On one helix of this target, a phenylalanine offers its aromatic ring to the binder, and much of the binding site is organized around it. The target is adenylyl-sulfate kinase from Candidatus Pelagibacteraceae, an enzyme that phosphorylates adenylyl sulfate; the chain used may be a single domain of it. The binder is a nanobody. Every structure and every verdict below was computed; nothing was measured at the bench.

Target sequence: MKHRLIKNKGILFWITGYSGSGKTKISNKIKSFVEKKFGKTIVLSGDNFRQKFKINSYDKKSRIMLGNQYTNFLKIILDQKINIIFTVVGLYDQIRKYNVKKIDNYIEIFIDAKIKDIKINSKKMHYKKKQKNILGIDLKPELPKKSDITIKNNFKISTDQIARKIIDRLNKYEH

Starting binder sequence: DVQLVESGGGLVQPGGSLRLSCAASESLFSIYNMAWYRQGPGEQRELVAVILYSGITGYADSVKGRFTISRDNAKNMVYLLMSNLRPEDTAVYYCNRALGGPWGQGTQVTVSS

This is the structural model for those sequences.
């Protein structure tokens, strides 16, 4: 099935999932394909934004507020016909609904990994330390049900194979 | 611990030009994204232009083709060159790191015939 995108606007590739689900590695592996097929592309992340602004609040209200602010920032760059691959936990419906409303070319990619599998396979320190406000542990997520691309990651296939599956799906889009 | 000082505002006629300046502390400027915001009378603060640490720029639709954001990392400065100004560009202009706060006092731009 071919999916039509608005020609004069950049594409937001919103990669969402639990911390430790592989979002960052996957984003890096698909960047070259996205640039070749869709044009100039940058990679950004919610983690980088938190680091650059010393944002340490992880409660539900803060996550939703930050998600909406990310979207406003991203839109102004997308409107210059620059694509963005954005990795973020972003597991609240309000954030994704705002993206759909505000972003002209929005492709939602959900990396569906279970917390139990992440805990076994992840090097992320916050799952091994008792930190608060962890989505899927301390905070109830609102998992996407209708993402444009959903890939299950039970850590039995490589990140390269997951990226290949995403690339195959992205080939269905026309820009 | 970051001080952002805006300057260069003033009264200008429609169609005129102004160059706004933003002086930032050395420790935060070269590695961060920077942005200009504005707040008109009775309005919420809105994002006007962004410049990433990489030099990539973006503009709100209302100012595309009229405003140019730039940075000078050696001087820790961000600029907003505003051309073909309109009455609706009247606002207090603020520079900031891309996602907000802390805010400076801003610089008033008034476009009036």
């Amino acid at each position: 099935m071919k999916h039509r995108l608005i020609k004069n606007k950049g594409i937001l590739f919103w990669i969402t999932g639990y911390s430790g689900s592989g979002k960052t590695k996957i984003s890096n592996k698909i960047k070259s394909f996205v640039e070749k097929k869709f044009g100039k592309t940058i990679v950004l992340s919610g983690d980088n934004f938190r680091q650059k602004f010393k944002i340490n609040s992880y409660d539900k209200k803060s996550r939703i507020m930050l998600g909406n602010q990310y979207t406003n920032f991203l839109k102004i760059i997308l409107d210059q016909k620059i694509n963005i691959i954005f990795t973020v936990v972003g597991l609240y419906d309000q954030i994704r609904k705002y993206n759909v409303k505000k972003i002209d070319n929005y492709i939602e990619i959900f990396i569906d990994a279970k917390i139990k599998d992440i805990k076994i396979n992840s090097k992320k320190m916050h799952y091994k330390k008792k930190q608060k406000n962890i989505l899927g542990i301390d905070l109830k997520p609102e998992l996407p049900k209708k993402s444009d691309i959903t890939i299950k990651n039970n850590f039995k296939i490589s990140t390269d194979q997951i990226a290949r599956k995403i690339i195959d799906r992205l080939n269905k889009y026309e820009h | 611990d970051v001080q952002l000082v805006e300057s260069g505002g003033g009264l200008v006629q429609p169609g005129g030009s102004l160059r706004l300046s933003c002086a930032a502390s050395e420790s935060l400027f070269s590695i961060y994204n920077m942005a200009w915001y504005r707040q008109g009378p009775g309005e919420q603060r809105e994002l006007v232009a962004v410049i990433l640490y990489s030099g990539i720029t973006g503009y709100a639709d209302s100012v595309k083709g009229r405003f140019t954001i730039s940075r000078d990392n050696a001087k820790n400065m961000v600029y907003l060159l505003m051309s073909n100004l309109r009455p609706e560009d009247t606002a207090v202009y603020y520079c900031n790191r891309a996602l907000g706060g802390p805010w400076g006092q801003g610089t008033q731009v008034t476009v009036s015939s």

The phenylalanine is F73. In the starting model it met four binder residues: L47 in the framework, V50 and L52 in CDR2, and A98 in CDR3. Neighboring I76 and I77 extended the greasy surface, while F49, F53, Q69 and Y70 surrounded the binder's L99. The edge was more polar: the binder's I31 and Y32 met the target's K52, and the binder's D61 lay near D79, a like charge. Each mutant below was built on the best design so far, called the baseline.

### Mutant 1: Y59V

The substitution fell near the end of CDR2, where the binder's Y59 only grazed I76 and Q80 on the target. The likely effect of Y59V, by prediction, was that binding got stronger, and the mutant became the new baseline. V59 still brushed I76 but no longer reached Q80, and L99 elsewhere in the binder picked up L66. Perhaps a small greasy side chain suited the spot beside an isoleucine better than a large ring with a polar hydroxyl.

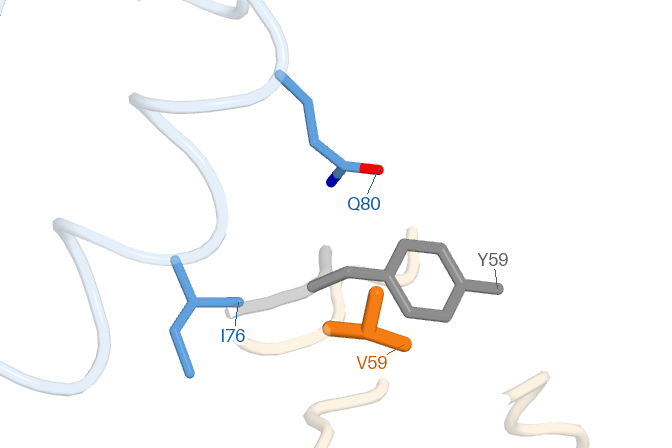
Y59V in close-up, with the old side chain in gray, the new one in orange, and the target's I76 and Q80 in blue. These views use one predicted model apiece and draw its polar contacts as dashes; the text counts only contacts that most of the models share.

### Mutant 2: L99K

In CDR3, the baseline's L99 lay against the target's F49, L66, Q69 and Y70. Lysine took its place. Entry for L99K, binder against the target: a large predicted regression from the baseline, which was kept. The model did not place K99 reliably, so no new contacts can be read from it. A likely reason is that a charged side chain is costly to bury among greasy and aromatic neighbors.

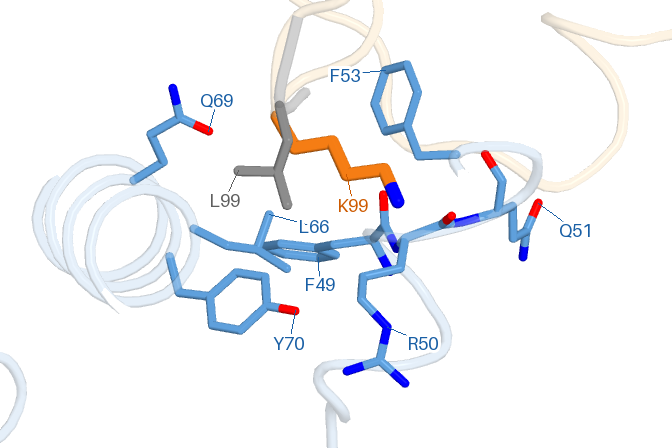
L99K laid onto the earlier design's pose, near the target's F49, L66, Q69 and Y70.

### Mutant 3: L99D

The same leucine, with the same four target neighbors, was replaced by aspartate, reversing the sign of the charge just tried. In this binder, L99D was predicted to reduce binding by a wide margin, and the baseline stood. Again the new residue had no dependable placement. Since lysine and aspartate carry opposite charges, the shared problem was probably charge itself in a greasy pocket, rather than its sign.

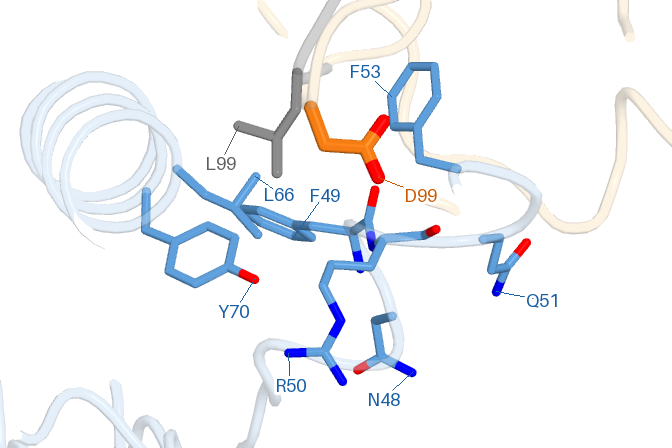
L99D laid onto the earlier design's pose, near the target's F49, R50, L66 and Y70.

### Mutant 4: G100L

One position along CDR3, G100 had no steady contact with the target. Leucine gave it a sizable greasy side chain. Computationally, the binder carrying G100L was predicted to bind comparably to the baseline, which was not replaced. L100 did settle on the target's M65 and L66, but A98 lost F73, and L99 lost both F49 and L66. The new greasy contacts may simply have been paid for by the old ones.

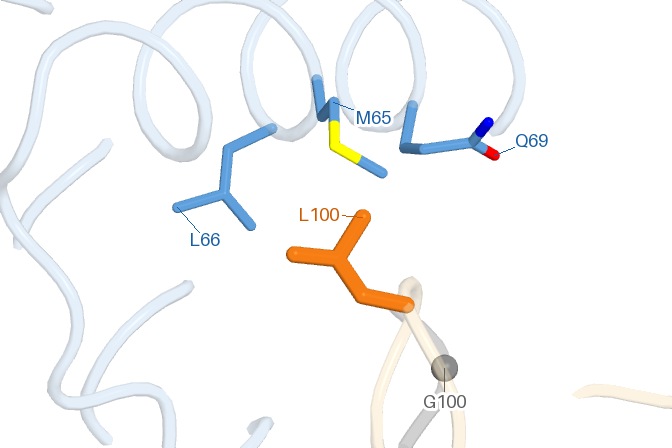
G100L, with the old binder laid onto the new pose, near the target's M65, L66 and Q69.

### Mutant 5: G101D

G101, the next CDR3 residue, also lacked a steady target contact, and aspartate replaced it. The likely effect of G101D, by prediction, was that binding got weaker; the baseline was retained. D101 made no steady contact either. Around it, the binder's N33 gained a backbone-to-backbone hydrogen bond with K52 and a contact with F53, and A35 met F73. Against that, L52 and A98 lost F73, and L99 lost F49. The harm was probably indirect, through those lost greasy contacts.

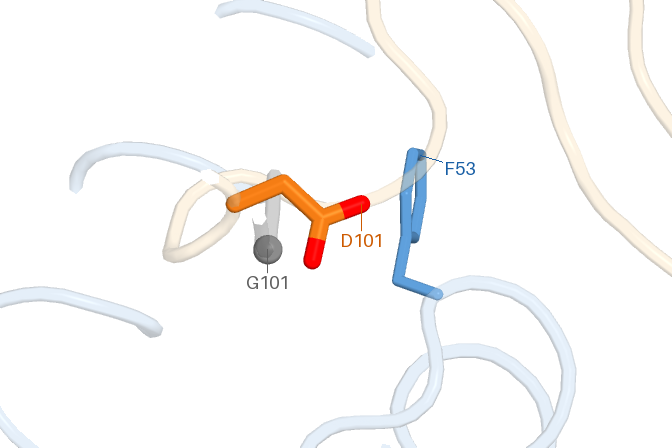
G101D in close-up, with the target's F53.

### Mutant 6: T57A with L99I

Two substitutions came together. In CDR2, the backbone of the binder's T57 made a hydrogen bond to the target's Q80; in CDR3, L99 still covered F49, L66, Q69 and Y70. Entry for T57A with L99I, binder against the target: a predicted improvement on the baseline, and both changes were carried forward. A57 merely brushed I77 and Q80, without the hydrogen bond. I99 kept all four of leucine's neighbors, as might be expected of a greasy side chain of equal size, and L47 gained N72. The pair cannot be separated, and the contacts do not settle which change helped.

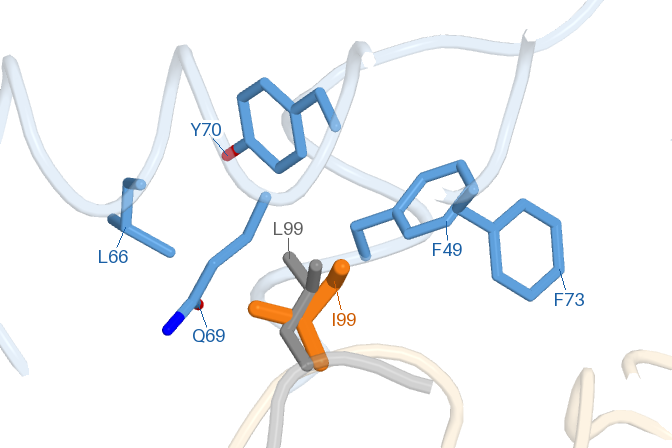
L99I in close-up, with the target's F49, L66, Q69, Y70 and F73.

### Mutant 7: G58E

G58 in CDR2 passed close to the target's I76, I77 and Q80 with only light contact. Glutamate brought both length and negative charge. In this binder, G58E was predicted to reduce binding severely, so the baseline was unchanged. E58 could not be placed with any confidence. The likely trouble was a bulky charged group forced in beside two isoleucines.

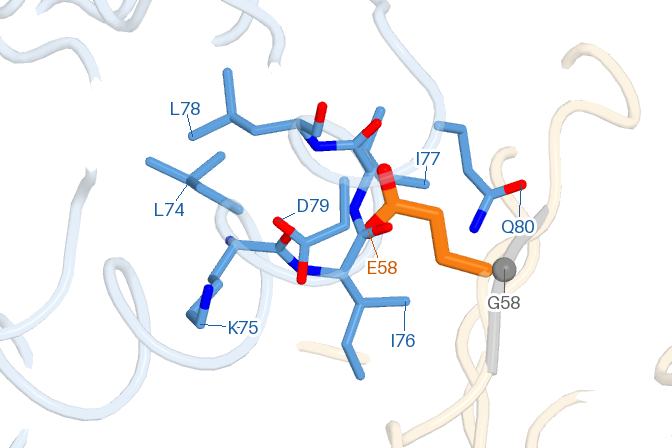
G58E laid onto the earlier design's pose, near the target's I76, I77, D79 and Q80.

### Mutant 8: A98S with I99F

Both substitutions sat in CDR3. A98 rested on the target's F49 and F73, and I99 on F49, L66, Q69 and Y70. Computationally, the binder carrying A98S and I99F was predicted to bind unfavorably compared with the baseline, which stayed in place. S98 only grazed F53. F99 held L66 and Q69 but exchanged F49 and Y70 for F53 and I55. Meanwhile, the binder's R97 moved close to the target's K54, a like charge. Losing greasy contact with F49 and F73 may have contributed, but this mutant alone cannot divide the blame.

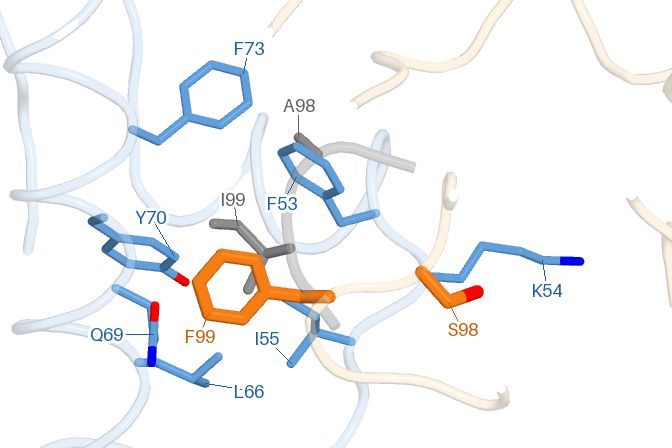
A98S and I99F in close-up, with the target's F53, I55, L66 and Q69.

### Mutant 9: A98G

Here A98 changed alone, from alanine to glycine, starting from the same contacts with F49 and F73. The likely effect of A98G, by prediction, was that binding got weaker, and the baseline held. G98 kept only a faint touch on F53. Glycine has no side chain to offer, so the loss of alanine's small greasy methyl group is a plausible cause.

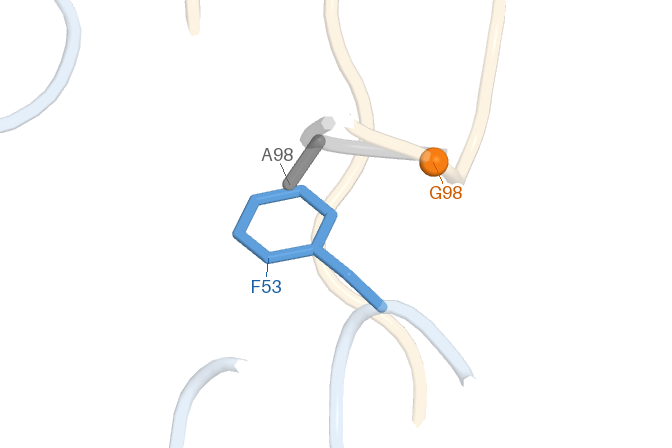
A98G, with the old binder laid onto the new pose, near the target's F53.

### Mutant 10: A98L

The same alanine, still touching F49 and F73, was now enlarged to leucine. Entry for A98L, binder against the target: a predicted regression from the baseline, which was kept. L98 met the very same two phenylalanines, so the listed contacts do not explain the loss. Its extra bulk may have been hard to accommodate in a place that alanine filled.

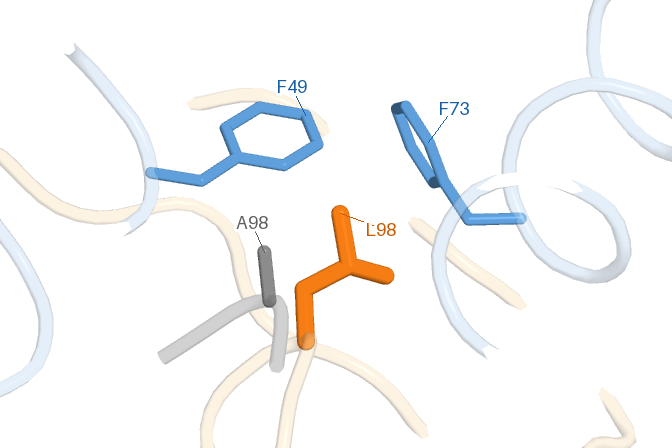
A98L in close-up, with the target's F49 and F73.

### Mutant 11: Y32G

Y32, in CDR1, had touched K52 in the starting model but had no steady target contact in the baseline. Glycine removed its whole side chain. In this binder, Y32G was predicted to boost binding, and the mutant became the new baseline. G32 made no steady contact either, so the contacts offer no explanation. At most, the large aromatic ring appears to have been dispensable here.

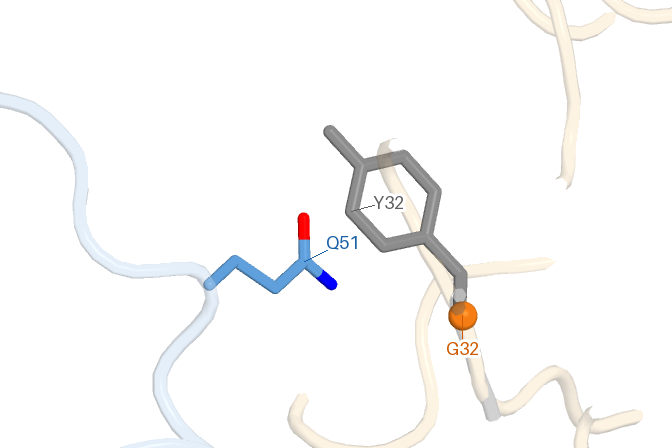
Y32G in close-up, with the target's Q51.

### Mutant 12: L52F

In CDR2, L52 lay against F73. Phenylalanine replaced it, a larger and aromatic side chain. Computationally, the binder carrying L52F was predicted to bind far less favorably than the baseline, which remained. Yet F52 touched more of the target: L44, F49, F73, L74 and I77. The binder's pose shifted to allow this, and A98 lost F49. The larger ring probably did not fit the original arrangement, and more contacts did not mean a better prediction.

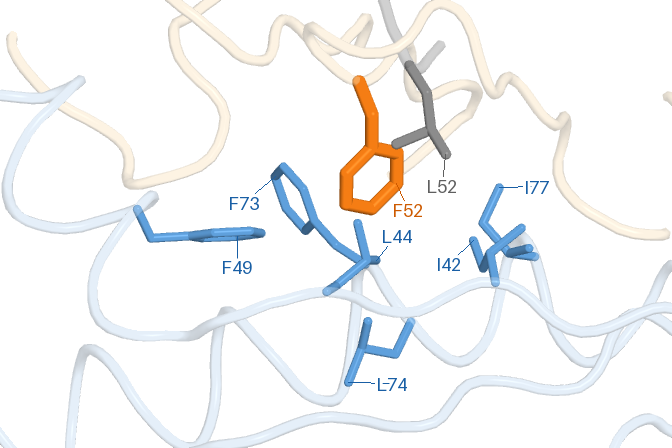
L52F in close-up, with the target's L44, F49, F73, L74 and I77.

### Mutant 13: L52F with I99R

L52F returned, now joined by arginine at position 99, where I99 covered F49, L66, Q69 and Y70; L52 again began on F73. The likely effect of L52F with I99R, by prediction, was that binding got much weaker, and the baseline was untouched. Neither new residue was placed reliably. L52F had already fared badly alone, so the arginine's share is unknown, though a charge among these greasy neighbors would be expected to hurt.

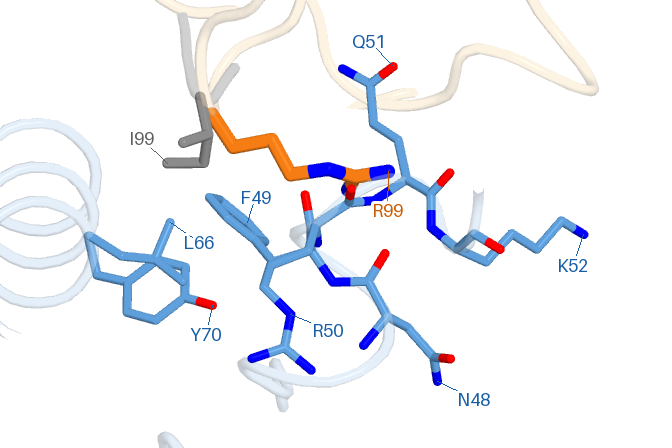
I99R laid onto the earlier design's pose, near the target's F49, R50, L66 and Y70.

### Mutant 14: A57G with I99F

A57 in CDR2 just brushed Q80, while I99 in CDR3 kept its four neighbors. Glycine and phenylalanine replaced them. Entry for A57G with I99F, binder against the target: no predicted change from the baseline, which was kept. G57 still brushed Q80. F99 retained F49, L66, Q69 and Y70 and added F73. An aromatic side chain seems compatible with this greasy pocket, although an effect of one substitution could have masked the other's.

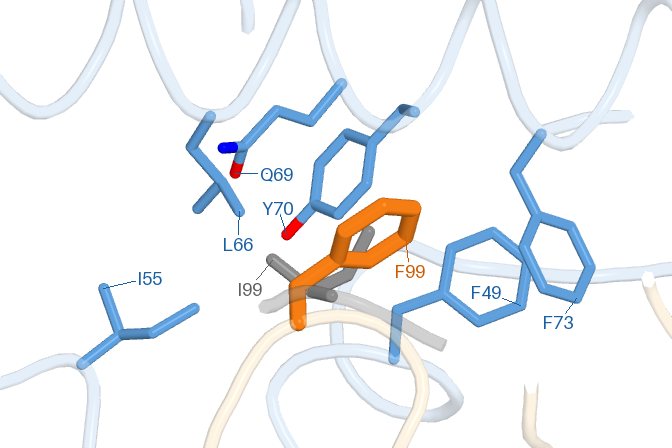
I99F in close-up, with the target's F49, L66, Q69, Y70 and F73.

### Mutant 15: A35K with V50L

A35, in CDR1, lightly touched F73; V50, in CDR2, lay on F73, I76 and I77. Lysine and leucine replaced them. In this binder, A35K with V50L was predicted to reduce binding drastically, and the baseline stood. The modelled binder sat elsewhere on the target: the K35 side chain formed a hydrogen bond to the backbone of V100 and lay against that residue, while L50 met K97, V100 and K101. A long charged side chain beside F73 is a likely culprit, but the two changes were never separated.

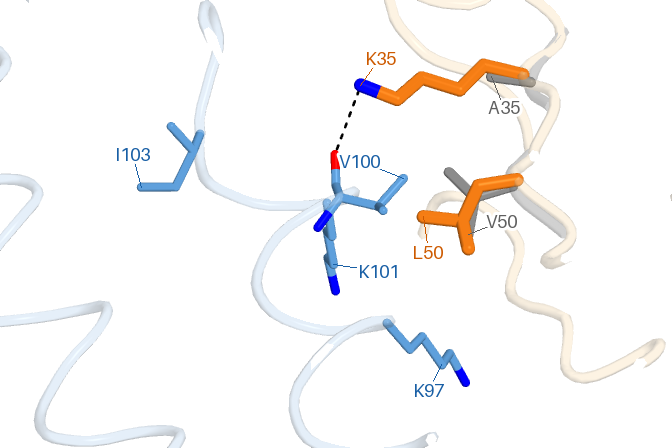
A35K and V50L, with the old binder laid onto the new pose, near the target's K97, V100 and K101.

### The final design

The best design overall was the Y32G mutant, which also carried Y59V, T57A and L99I. Its binding was predicted to be far better than the starting binder's.

Final binder sequence: DVQLVESGGGLVQPGGSLRLSCAASESLFSIGNMAWYRQGPGEQRELVAVILYSGIAGVADSVKGRFTISRDNAKNMVYLLMSNLRPEDTAVYYCNRAIGGPWGQGTQVTVSS

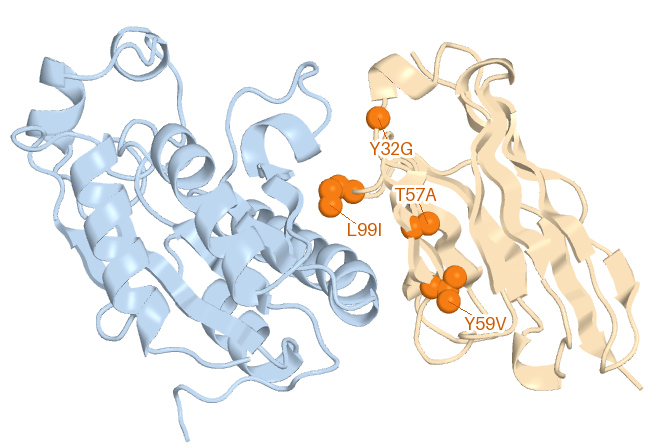
The whole final complex, target in pale blue and binder in pale orange, with the side chains that differ from the start as orange spheres.

### What this target wants from a binder

The predictions favor a compact greasy surface laid over F73 and its neighbors. In the final model, V50 covers F73, I76 and I77, L52 covers F73, and L47 and I56 meet the adjoining helix residues. Leucine is preferred to phenylalanine at 52. V50 is best kept for now, though its replacement was tried only alongside A35K; L47 and I56 were never varied.

Position 99 needs a greasy side chain for the pocket of F49, L66, Q69 and Y70. Leucine and isoleucine both served, and phenylalanine held even in one pairing but fell behind when joined to A98S. Lysine and aspartate each failed badly alone. At 98, alanine's size is favored: glycine and leucine each did worse.

Bulk and charge at G58 are best avoided, as is aspartate at G101. Leucine at G100 brought contacts but no predicted gain. At the rim, Y59 and Y32 could give way to smaller residues with a predicted benefit, while the value of alanine at 57 remains tied to its partner, L99I. The broader lesson is to protect the fit around F73 before counting new contacts.